Supplementary Note: Predicted effects of mutations in an antibody Fv against a flagellar FlbD family protein

The target is a flagellar FlbD family protein from Eubacteriales, shown here as the modelled sequence, which may be a single domain.

Target sequence: MIHRGGINRLYDKKRSIAMIHLTRLNNEEFVINCKQIERIESIPESNIVLVSGKHYVVKESVEEIIDRVIEFHAEIQARVQKKNG

Starting antibody, heavy chain (HC) and light chain (LC): VH: QVQLVQSGAEVKKPGASVKVSCKASGYTFTDLLISWVRQAPGQGIEWMGWIFPPFDTTNYAQKVQGRVTMTTDRSTSTAYMDLRSLRSDDTAVYYCARNLPGDFSGSYSRYALEVWGQGTTVTVSS VL: DVVMTQSPLSLPVTLGQPASISCRSSQSLLHSNGNTYLNWFQQRPGQSPRRLIYKVSNRASGVPDRFSGSGSGTDFTLKISRVEAEDVGFYYCMQSSHKPYTFGGGTKVEIK

Backbone model:
């Protein structure tokens, strides 16, 4: 996929794509926009339900998915502080 | 600077319900886990579950599954734990707690007990 | 569920002397990612618990260096090198390697 210049532009707008990497049960990797996640269920694998109504069953535990979302938000907050400071 | 302030003590009869609130300040409420634990008199600490407010996703301990509902109200930065069909063995101090960012990269959910509320005593007696 | 067993249940100590608390798990706490998620919490009288140690041996922020943790697999120890009056209270081990996360039954530390 074509990279656009400057990853900082994605973080500057709060509406930037908040992508986390996940793994389907067949080991195919993919990314989703975590801002589109409505809820996550464990049945018994992790089932991600998007606001669109789409579902993704992934290998990552619910905790791992949440950890990746928190890590992304922590990185955004750190970049905003440096930009403002 | 991060604080969790819980609702006051409750006295309930068997079969009733209790709803404990946990108001958060000093951070964006929707970014972090809120966990609930309880501590019965003379007993150890028991994990009840957590809610992740951004997705309203919950994970409940099997022992309370079916009797507990955890919710949030983003407009008031408040988490709630509703425990129904109370029994005398639900008598305990109930705590909310949350993780802190930064210290536990990649493992935030495993350390979601960093900042604790002051506790809410719930007494169930006939 | 992983059972966490602490000993002793009650630990009378003399000020200035060392103290040691044992925690044993019913299963190995070594996670497939290579980490061991064994934690220690302190609960002073009338207060909420606070984390002292994470990942076996790492002190949480603001925890005095007289507290140290050690162990591996199923056997873990919390040590206080020189007990102070403020160390009175309950101590709990807790594992977060396996769901559900579980706590030990606690050890009451009190001054003789």
């Amino acid at each position: 996929m074509i990279h656009r210049g400057g990853i900082n532009r994605l973080y500057d707008k709060k509406r930037s794509i908040a992508m986390i990497h996940l793994t389907r049960l067949n080991n195919e990797e993919f990314v989703i926009n975590c801002k589109q996640i409505e809820r996550i269920e464990s049945i018994p694998e992790s089932n991600i339900v998007l606001v669109s109504g789409k579902h993704y069953v992934v290998k990552e535990s619910v905790e791992e998915i949440i950890d990746r979302v928190i890590e992304f938000h922590a990185e955004i907050q750190a970049r905003v502080q440096k930009k403002n400071g | 600077q991060v604080q969790l302030v819980q609702s006051g003590a409750e006295v309930k009869k068997p079969g009733a319900s209790v709803k404990v609130s946990c108001k958060a300040s000093g951070y964006t409420f929707t970014d972090l886990l809120i966990s609930w634990v309880r501590q019965a008199p003379g007993q150890g600490i028991e994990w009840m579950g957590w809610i992740f407010p951004p997705f309203d996703t919950t994970n409940y301990a099997q022992k309370v599954q079916g009797r507990v509902t955890m919710t949030t109200d983003r407009s008031t930065s408040t988490a709630y734990m509703d425990l129904r069909s109370l029994r005398s063995d639900d008598t305990a101090v109930y705590y909310c707690a949350r993780n802190l960012p930064g210290d536990f990269s990649g493992s935030y959910s495993r350390y979601a007990l960093e900042v604790w509320g002051q506790g809410t005593t719930v007494t169930v007696s006939s | 569920d992983v059972v966490m067993t602490q000993s002793p249940l009650s630990l009378p100590v003399t000020l200035g002397q060392p103290a040691s608390i044992s925690c044993r798990s019913s299963q190995s706490l070594l996670h497939s990612n290579g980490n061991t998620y064994l934690n220690w919490f302190q609960q002073r009288p009338g207060q909420s618990p606070r984390r002292l140690i994470y990942k076996v041996s790492n002190r949480a922020s603001g925890v005095p260096d007289r507290f140290s943790g050690s162990g591996s697999g199923t056997d873990f120890t919390l040590k206080i090198s020189r007990v102070e009056a403020e160390d009175v209270g309950f101590y709990y081990c807790m594992q977060s390697s396996h769901k559900p996360y579980t706590f030990g039954g606690g050890t009451k530390v009190e001054i003789k």

The structures and the binding outcomes below are all computed, not measured: plausible, but untested. Residues are numbered sequentially along each chain, not by an antibody scheme.

The first round makes two mutations in the starting antibody, HC Phe55→Met in CDR-H2 and HC Tyr108→Asp in CDR-H3. Phe55 lies against target Ile37, Arg39, Ile40 and Val69. Tyr108 rests on target Ile70 and Glu71, hydrogen-bonds to Glu71, and forms a backbone hydrogen bond to Asp67. The combined Phe55→Met and Tyr108→Asp change is predicted to hurt binding. Neither new side chain is placed with confidence, so their contacts cannot be read. One likely factor is that Asp108 brings negative charge towards target Asp67 and Glu71, but the two effects are not separated. The starting antibody remains the parent.

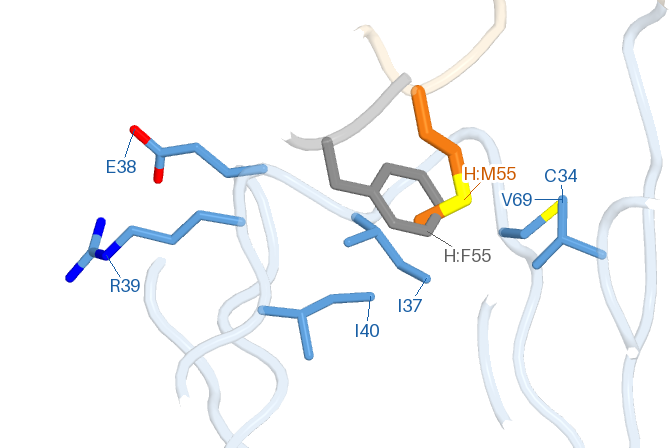
Close-up of HC Phe55→Met, with the old side chain in gray, the new one in orange and target residues Cys34, Ile37, Glu38, Arg39, Ile40 and Val69 in blue. Here and below, any dashes link polar atoms that lie close in one sampled model; the discussion ignores those that don't recur across predictions.

The next round returns to HC position 55 with a single mutation, Phe55→Tyr. In the parent, Phe55 makes the contacts with target Ile37, Arg39, Ile40 and Val69 described above. If you make Phe55→Tyr in this binder, predicted binding to the target goes up. The Tyr55 side chain hydrogen-bonds to the backbone of target Cys34 and covers Ile37, Glu38, Ile40 and Val69, while HC Leu33 gains contact with target Ile70. Probably the hydroxyl adds a polar contact while the aromatic ring is kept. The Tyr55 antibody becomes the parent.

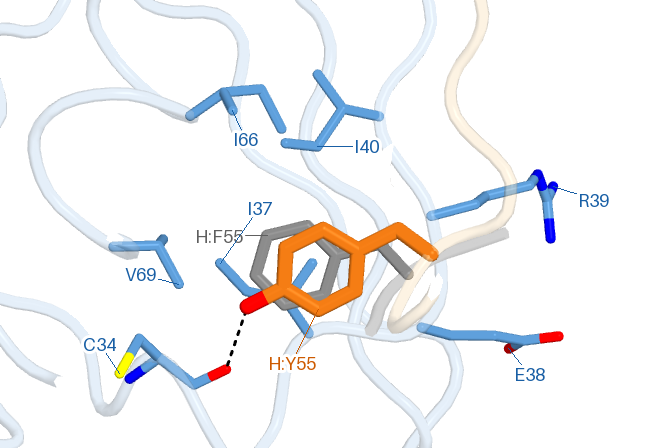
Close-up of HC Phe55→Tyr with target residues Cys34, Ile37, Glu38, Arg39, Ile40, Ile66 and Val69.

Two CDR-H3 mutations follow together, HC Tyr108→Pro and HC Tyr111→Asn. Tyr108 sits against target Asp67, Ile70 and Glu71, with a hydrogen bond to Glu71 and a backbone hydrogen bond to Asp67. Tyr111 has no lasting contact with the target. In this binder, Tyr108→Pro with Tyr111→Asn is predicted to boost binding. Pro108 gives up both hydrogen bonds but still covers the same three residues, and Asn111 remains clear of the target. Nearby, the HC Phe104 backbone now hydrogen-bonds to target Glu71 and its ring meets Ala74, although HC Asp103 comes near the like-charged Glu71. Proline's rigidity may favor this loop shape, but the pair is not separated here. Both mutations enter the parent.

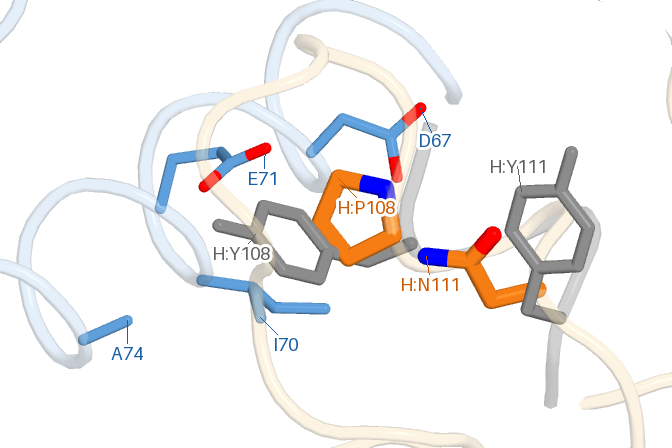
Close-up of HC Tyr108→Pro and HC Tyr111→Asn with target residues Asp67, Ile70, Glu71 and Ala74.

This round replaces the new proline: HC Pro108→Leu. Pro108 lies against target Asp67, Ile70 and Glu71. Pro108→Leu seems to diminish predicted affinity, and by a large margin. Leu108 still meets target Ile70 and Glu71 and gains a backbone hydrogen bond to Asp67, yet the Phe104 backbone hydrogen bond to Glu71 disappears and Asp103 is no longer close to that residue. Since leucine is similarly greasy, the likelier loss is proline's rigidity. Pro108 stays in the parent.

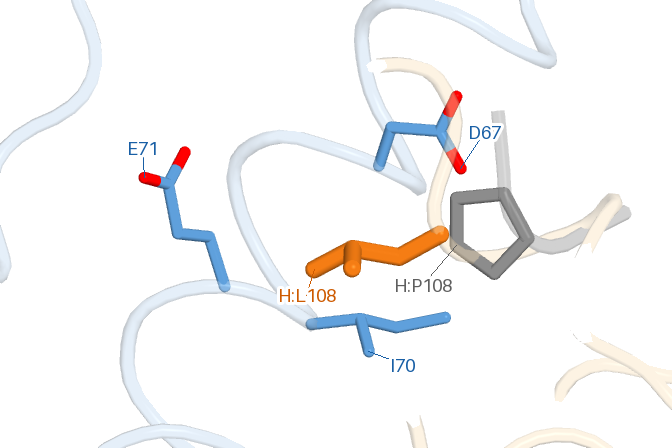
Close-up of HC Pro108→Leu with target residues Asp67, Ile70 and Glu71.

At HC position 55 in CDR-H2, the mutation is now Tyr55→Asn. In the parent, the Tyr55 side chain hydrogen-bonds to the backbone of target Cys34 and rests on Ile37 and Ile40. The Tyr55→Asn change is predicted to hurt binding badly. Asn55 makes only slight contact with target Ile37 and Glu38, and HC Asp31 loses its contact with target His73. A small polar side chain probably cannot cover the isoleucines as an aromatic ring does. The parent is unchanged.

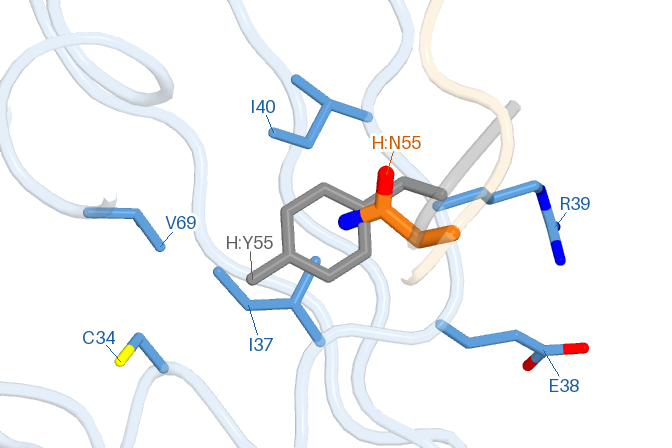
Close-up of HC Tyr55→Asn with target residues Cys34, Ile37, Glu38, Arg39, Ile40 and Val69.

Back in CDR-H3, the mutation is HC Ser107→Gly. Ser107 only grazes target Asp67 and Glu71. If you make Ser107→Gly in this binder, binding to the target is expected to go down. Gly107 grazes the same two residues, so the direct contacts explain little. What changes is next door: the Phe104 backbone hydrogen bond to target Glu71 is lost, and Asp103 moves away from it. Glycine's extra flexibility may unsettle the loop. Ser107 is retained.

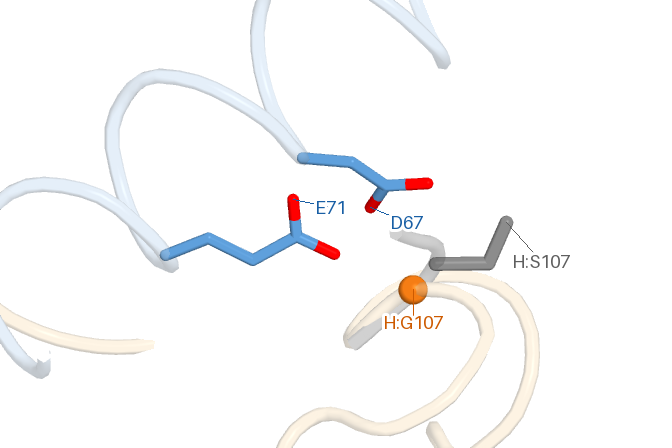
Close-up of HC Ser107→Gly with target residues Asp67 and Glu71.

Another ring is tried in CDR-H2, HC Tyr55→His. As before, Tyr55 hydrogen-bonds through its side chain to the backbone of target Cys34 and sits on Ile37 and Ile40. In this binder, Tyr55→His is predicted to reduce binding. His55 reaches target Ile37, Glu38 and Ile40, but the hydrogen bond to Cys34 is gone. The smaller, more polar ring is probably a poorer match for this largely greasy patch. The parent keeps Tyr55.

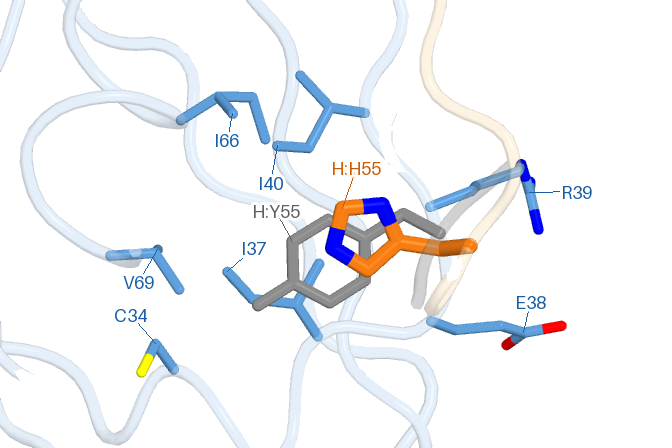
Close-up of HC Tyr55→His with target residues Cys34, Ile37, Glu38, Arg39, Ile40, Ile66 and Val69.

Two positions along in CDR-H2, the mutation is HC Thr57→Asp. Thr57 lies against target Ile66 in the parent. Thr57→Asp seems to leave predicted affinity about the same. Asp57 has only light contact with target Ile40, Val62 and Ile66. Thr57 probably contributes little through its single contact, so exchanging it costs little. With no clear gain, the mutation is not carried forward.

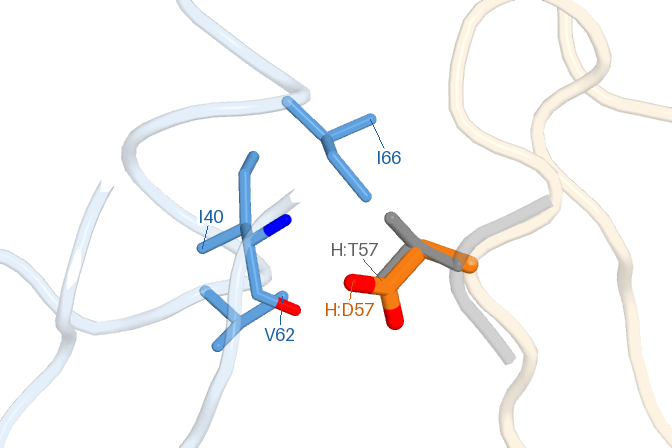
Close-up of HC Thr57→Asp with target residues Ile40, Val62 and Ile66.

HC Phe52, also in CDR-H2, is changed to a larger aromatic residue, Phe52→Trp. Phe52 covers target Ile66, Val69 and Ile70. The Phe52→Trp change is predicted to hurt binding severely. Trp52 touches the same three target residues, so the listed contacts do not account for the drop. The added bulk may simply fit poorly in the space that phenylalanine fills. Phe52 stays.

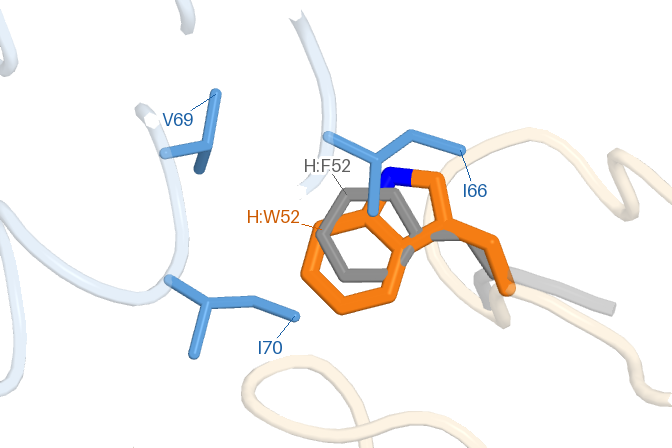
Close-up of HC Phe52→Trp with target residues Ile66, Val69 and Ile70.

Two neighboring greasy residues change together, HC Leu33→Val in CDR-H1 and HC Phe52→Met in CDR-H2. Leu33 sits on target Ile70, and Phe52 on Ile66, Val69 and Ile70. If you make Leu33→Val and Phe52→Met in this binder, predicted binding to the target goes down sharply. The model does not settle on a reliable position for either new side chain. Valine is smaller than leucine and methionine lacks a ring, so the greasy surface is probably less well filled, though the share of each mutation is unknown. Neither is kept.

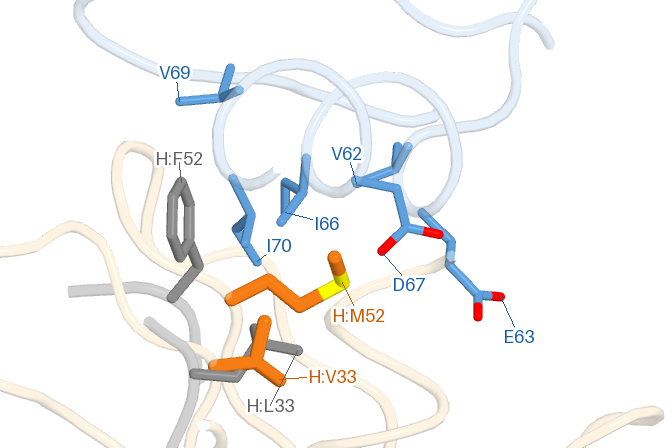
Close-up of HC Phe52→Met and HC Leu33→Val, the variant laid onto the earlier design's pose, with target residues Val62, Glu63, Ile66, Asp67, Val69 and Ile70.

In CDR-H3, HC Phe104→Ser is paired with HC Arg110→Phe. Phe104 contacts target Ala74 and Glu75 and forms a backbone hydrogen bond to Glu71. Arg110 makes a salt bridge with target Glu63. In this binder, Phe104→Ser with Arg110→Phe is predicted to reduce binding greatly. Ser104 has no lasting target contact, Phe110 just reaches Asp67, and the hydrogen bond from HC Ser109 to target Glu63 is lost. Losing an aromatic contact and a charge pair at once is a likely cause, but the two are not separated. The parent stands.

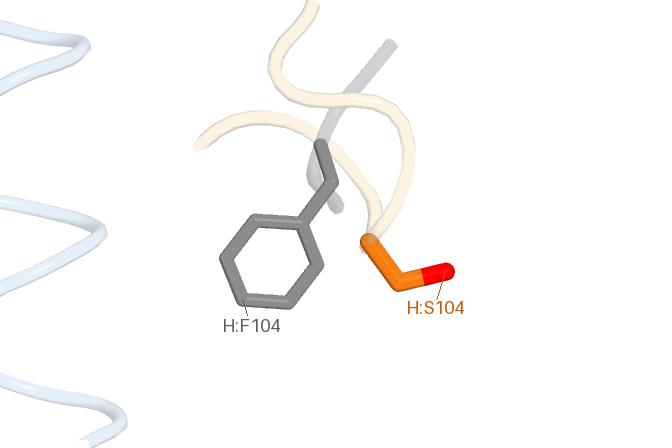
Close-up of HC Phe104→Ser, the old binder laid onto the new pose, with no target residue close enough to be drawn.

HC position 55 is tested again, with Tyr55→Thr. The parent's Tyr55 offers its side-chain hydrogen bond to the backbone of target Cys34 and its contacts with Ile37 and Ile40. Tyr55→Thr seems to diminish predicted affinity. Thr55 sits against target Glu38, Arg39 and Ile40, without the bond to Cys34 or the contact with Ile37. The Phe104 backbone hydrogen bond to Glu71 also goes. Threonine has a hydroxyl but no ring, and is probably too small to replace tyrosine. Tyr55 is kept.

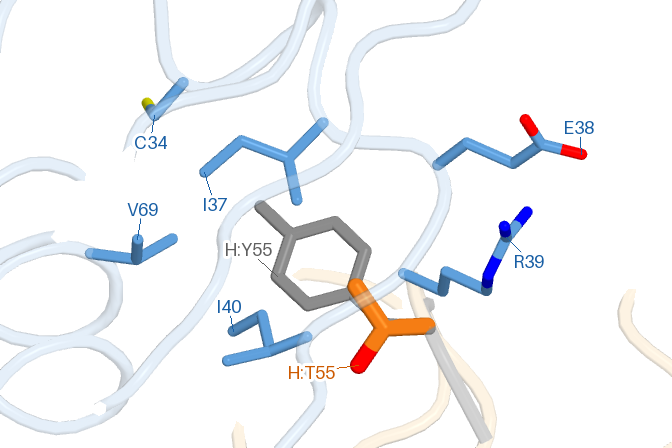
Close-up of HC Tyr55→Thr with target residues Cys34, Ile37, Glu38, Arg39, Ile40 and Val69.

Near the start of CDR-H3, the mutation is HC Leu100→Pro. Leu100 has no lasting contact with the target. The Leu100→Pro change is predicted to help binding. Pro100 does not touch the target steadily either, so the contacts do not explain the gain. An indirect effect is possible, with proline's rigidity restricting the loop. Pro100 joins the parent.

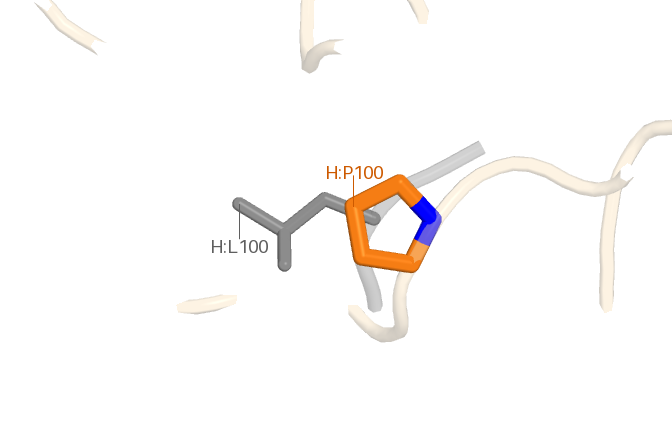
Close-up of HC Leu100→Pro, with no target residue close enough to be drawn.

Further along the same loop, the mutation is HC Asp103→Asn. Asp103 lies close to target Glu71, an apparently unfavorable pairing of like charges. If you make Asp103→Asn in this binder, predicted binding to the target falls steeply. This is surprising, because Asn103 removes the negative charge and forms a backbone hydrogen bond to Glu71, while HC Ser107 gains a hydrogen bond to target Asp67. The contacts give no reason for the loss. Asp103 remains in the parent.

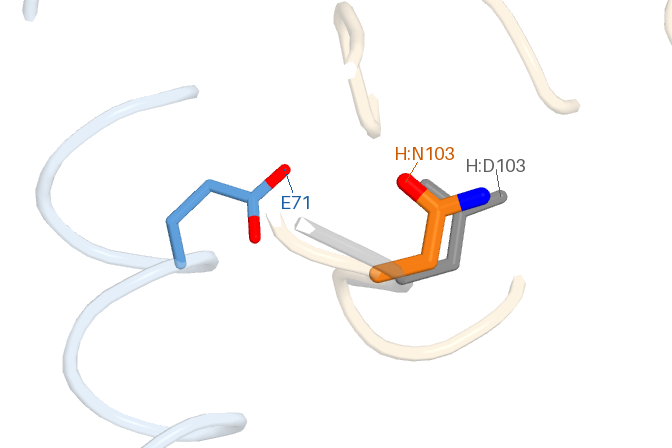
Close-up of HC Asp103→Asn with target residue Glu71.

In CDR-H1, the mutation is HC Asp31→Glu. Asp31 rests against target His73. In this binder, Asp31→Glu is predicted to leave binding much as it was. Glu31 keeps the contact with His73, which fits a swap that preserves the charge and only lengthens the side chain. The parent keeps Asp31.

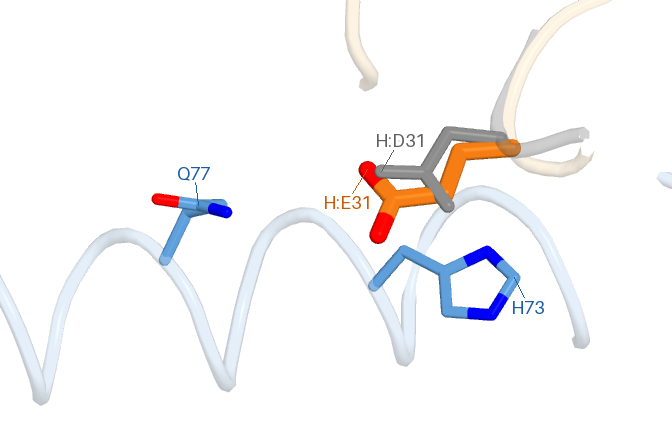
Close-up of HC Asp31→Glu with target residues His73 and Gln77.

HC position 52 in CDR-H2 is revisited with Phe52→Ser. Phe52 covers target Ile66, Val69 and Ile70. Phe52→Ser seems to diminish predicted affinity drastically. The position of Ser52 is not modelled reliably, so no new contacts can be assigned. A small polar side chain probably leaves that greasy surface uncovered. The parent is again unchanged.

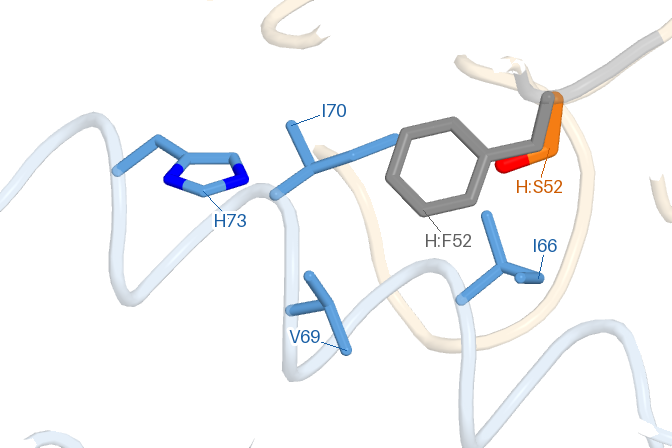
Close-up of HC Phe52→Ser, the variant laid onto the earlier design's pose, with target residues Ile66, Val69, Ile70 and His73.

The best design is therefore the parent that carries HC Phe55→Tyr, Tyr108→Pro, Tyr111→Asn and Leu100→Pro. It is predicted to bind far better than the starting antibody.

Best design, HC and LC: VH: QVQLVQSGAEVKKPGASVKVSCKASGYTFTDLLISWVRQAPGQGIEWMGWIFPPYDTTNYAQKVQGRVTMTTDRSTSTAYMDLRSLRSDDTAVYYCARNPPGDFSGSPSRNALEVWGQGTTVTVSS VL: DVVMTQSPLSLPVTLGQPASISCRSSQSLLHSNGNTYLNWFQQRPGQSPRRLIYKVSNRASGVPDRFSGSGSGTDFTLKISRVEAEDVGFYYCMQSSHKPYTFGGGTKVEIK

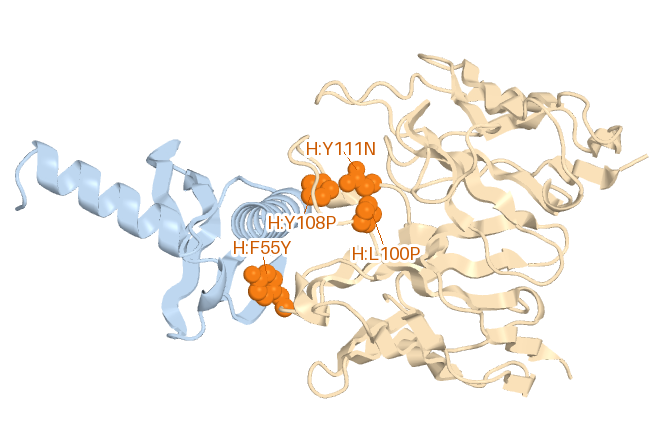
The whole final complex, with the target in pale blue, the binder in pale orange and the side chains that differ from the start as orange spheres.

Taken together, the predictions favor a binder that lays greasy and aromatic side chains over the target's Ile37, Ile40, Ile66, Val69 and Ile70, and places positive charge opposite Glu63. HC position 52 favors phenylalanine: tryptophan and serine each cost a great deal, as does methionine when paired with Leu33→Val. HC position 55 favors tyrosine, which combines a ring with a hydrogen bond to the backbone of Cys34. Phenylalanine is the weaker starting choice, and asparagine, histidine and threonine all lose ground. HC Leu33 supports this surface, but its own weight is not isolated.

In CDR-H3, position 108 favors proline over leucine, while its advantage over tyrosine is seen only alongside Tyr111→Asn. Proline at 100 also helps without touching the target. Ser107 and Asp103 are best left alone, even though the contacts do not explain the value of Asp103. Phe104 and Arg110 appear to matter as a pair, through contact with Ala74 and Glu75 and a salt bridge with Glu63. LC Lys99 makes a salt bridge with Glu63 too, but is never tested. HC positions 31 and 57 tolerate the one change tried at each, Asp31→Glu and Thr57→Asp.

What the predictions advise against is small or polar replacements at HC 52 and 55, extra bulk at 52, and loss of proline at 108. New negative charge facing Asp67 and Glu71 also looks risky, though the only test of it, Tyr108→Asp, came together with another mutation.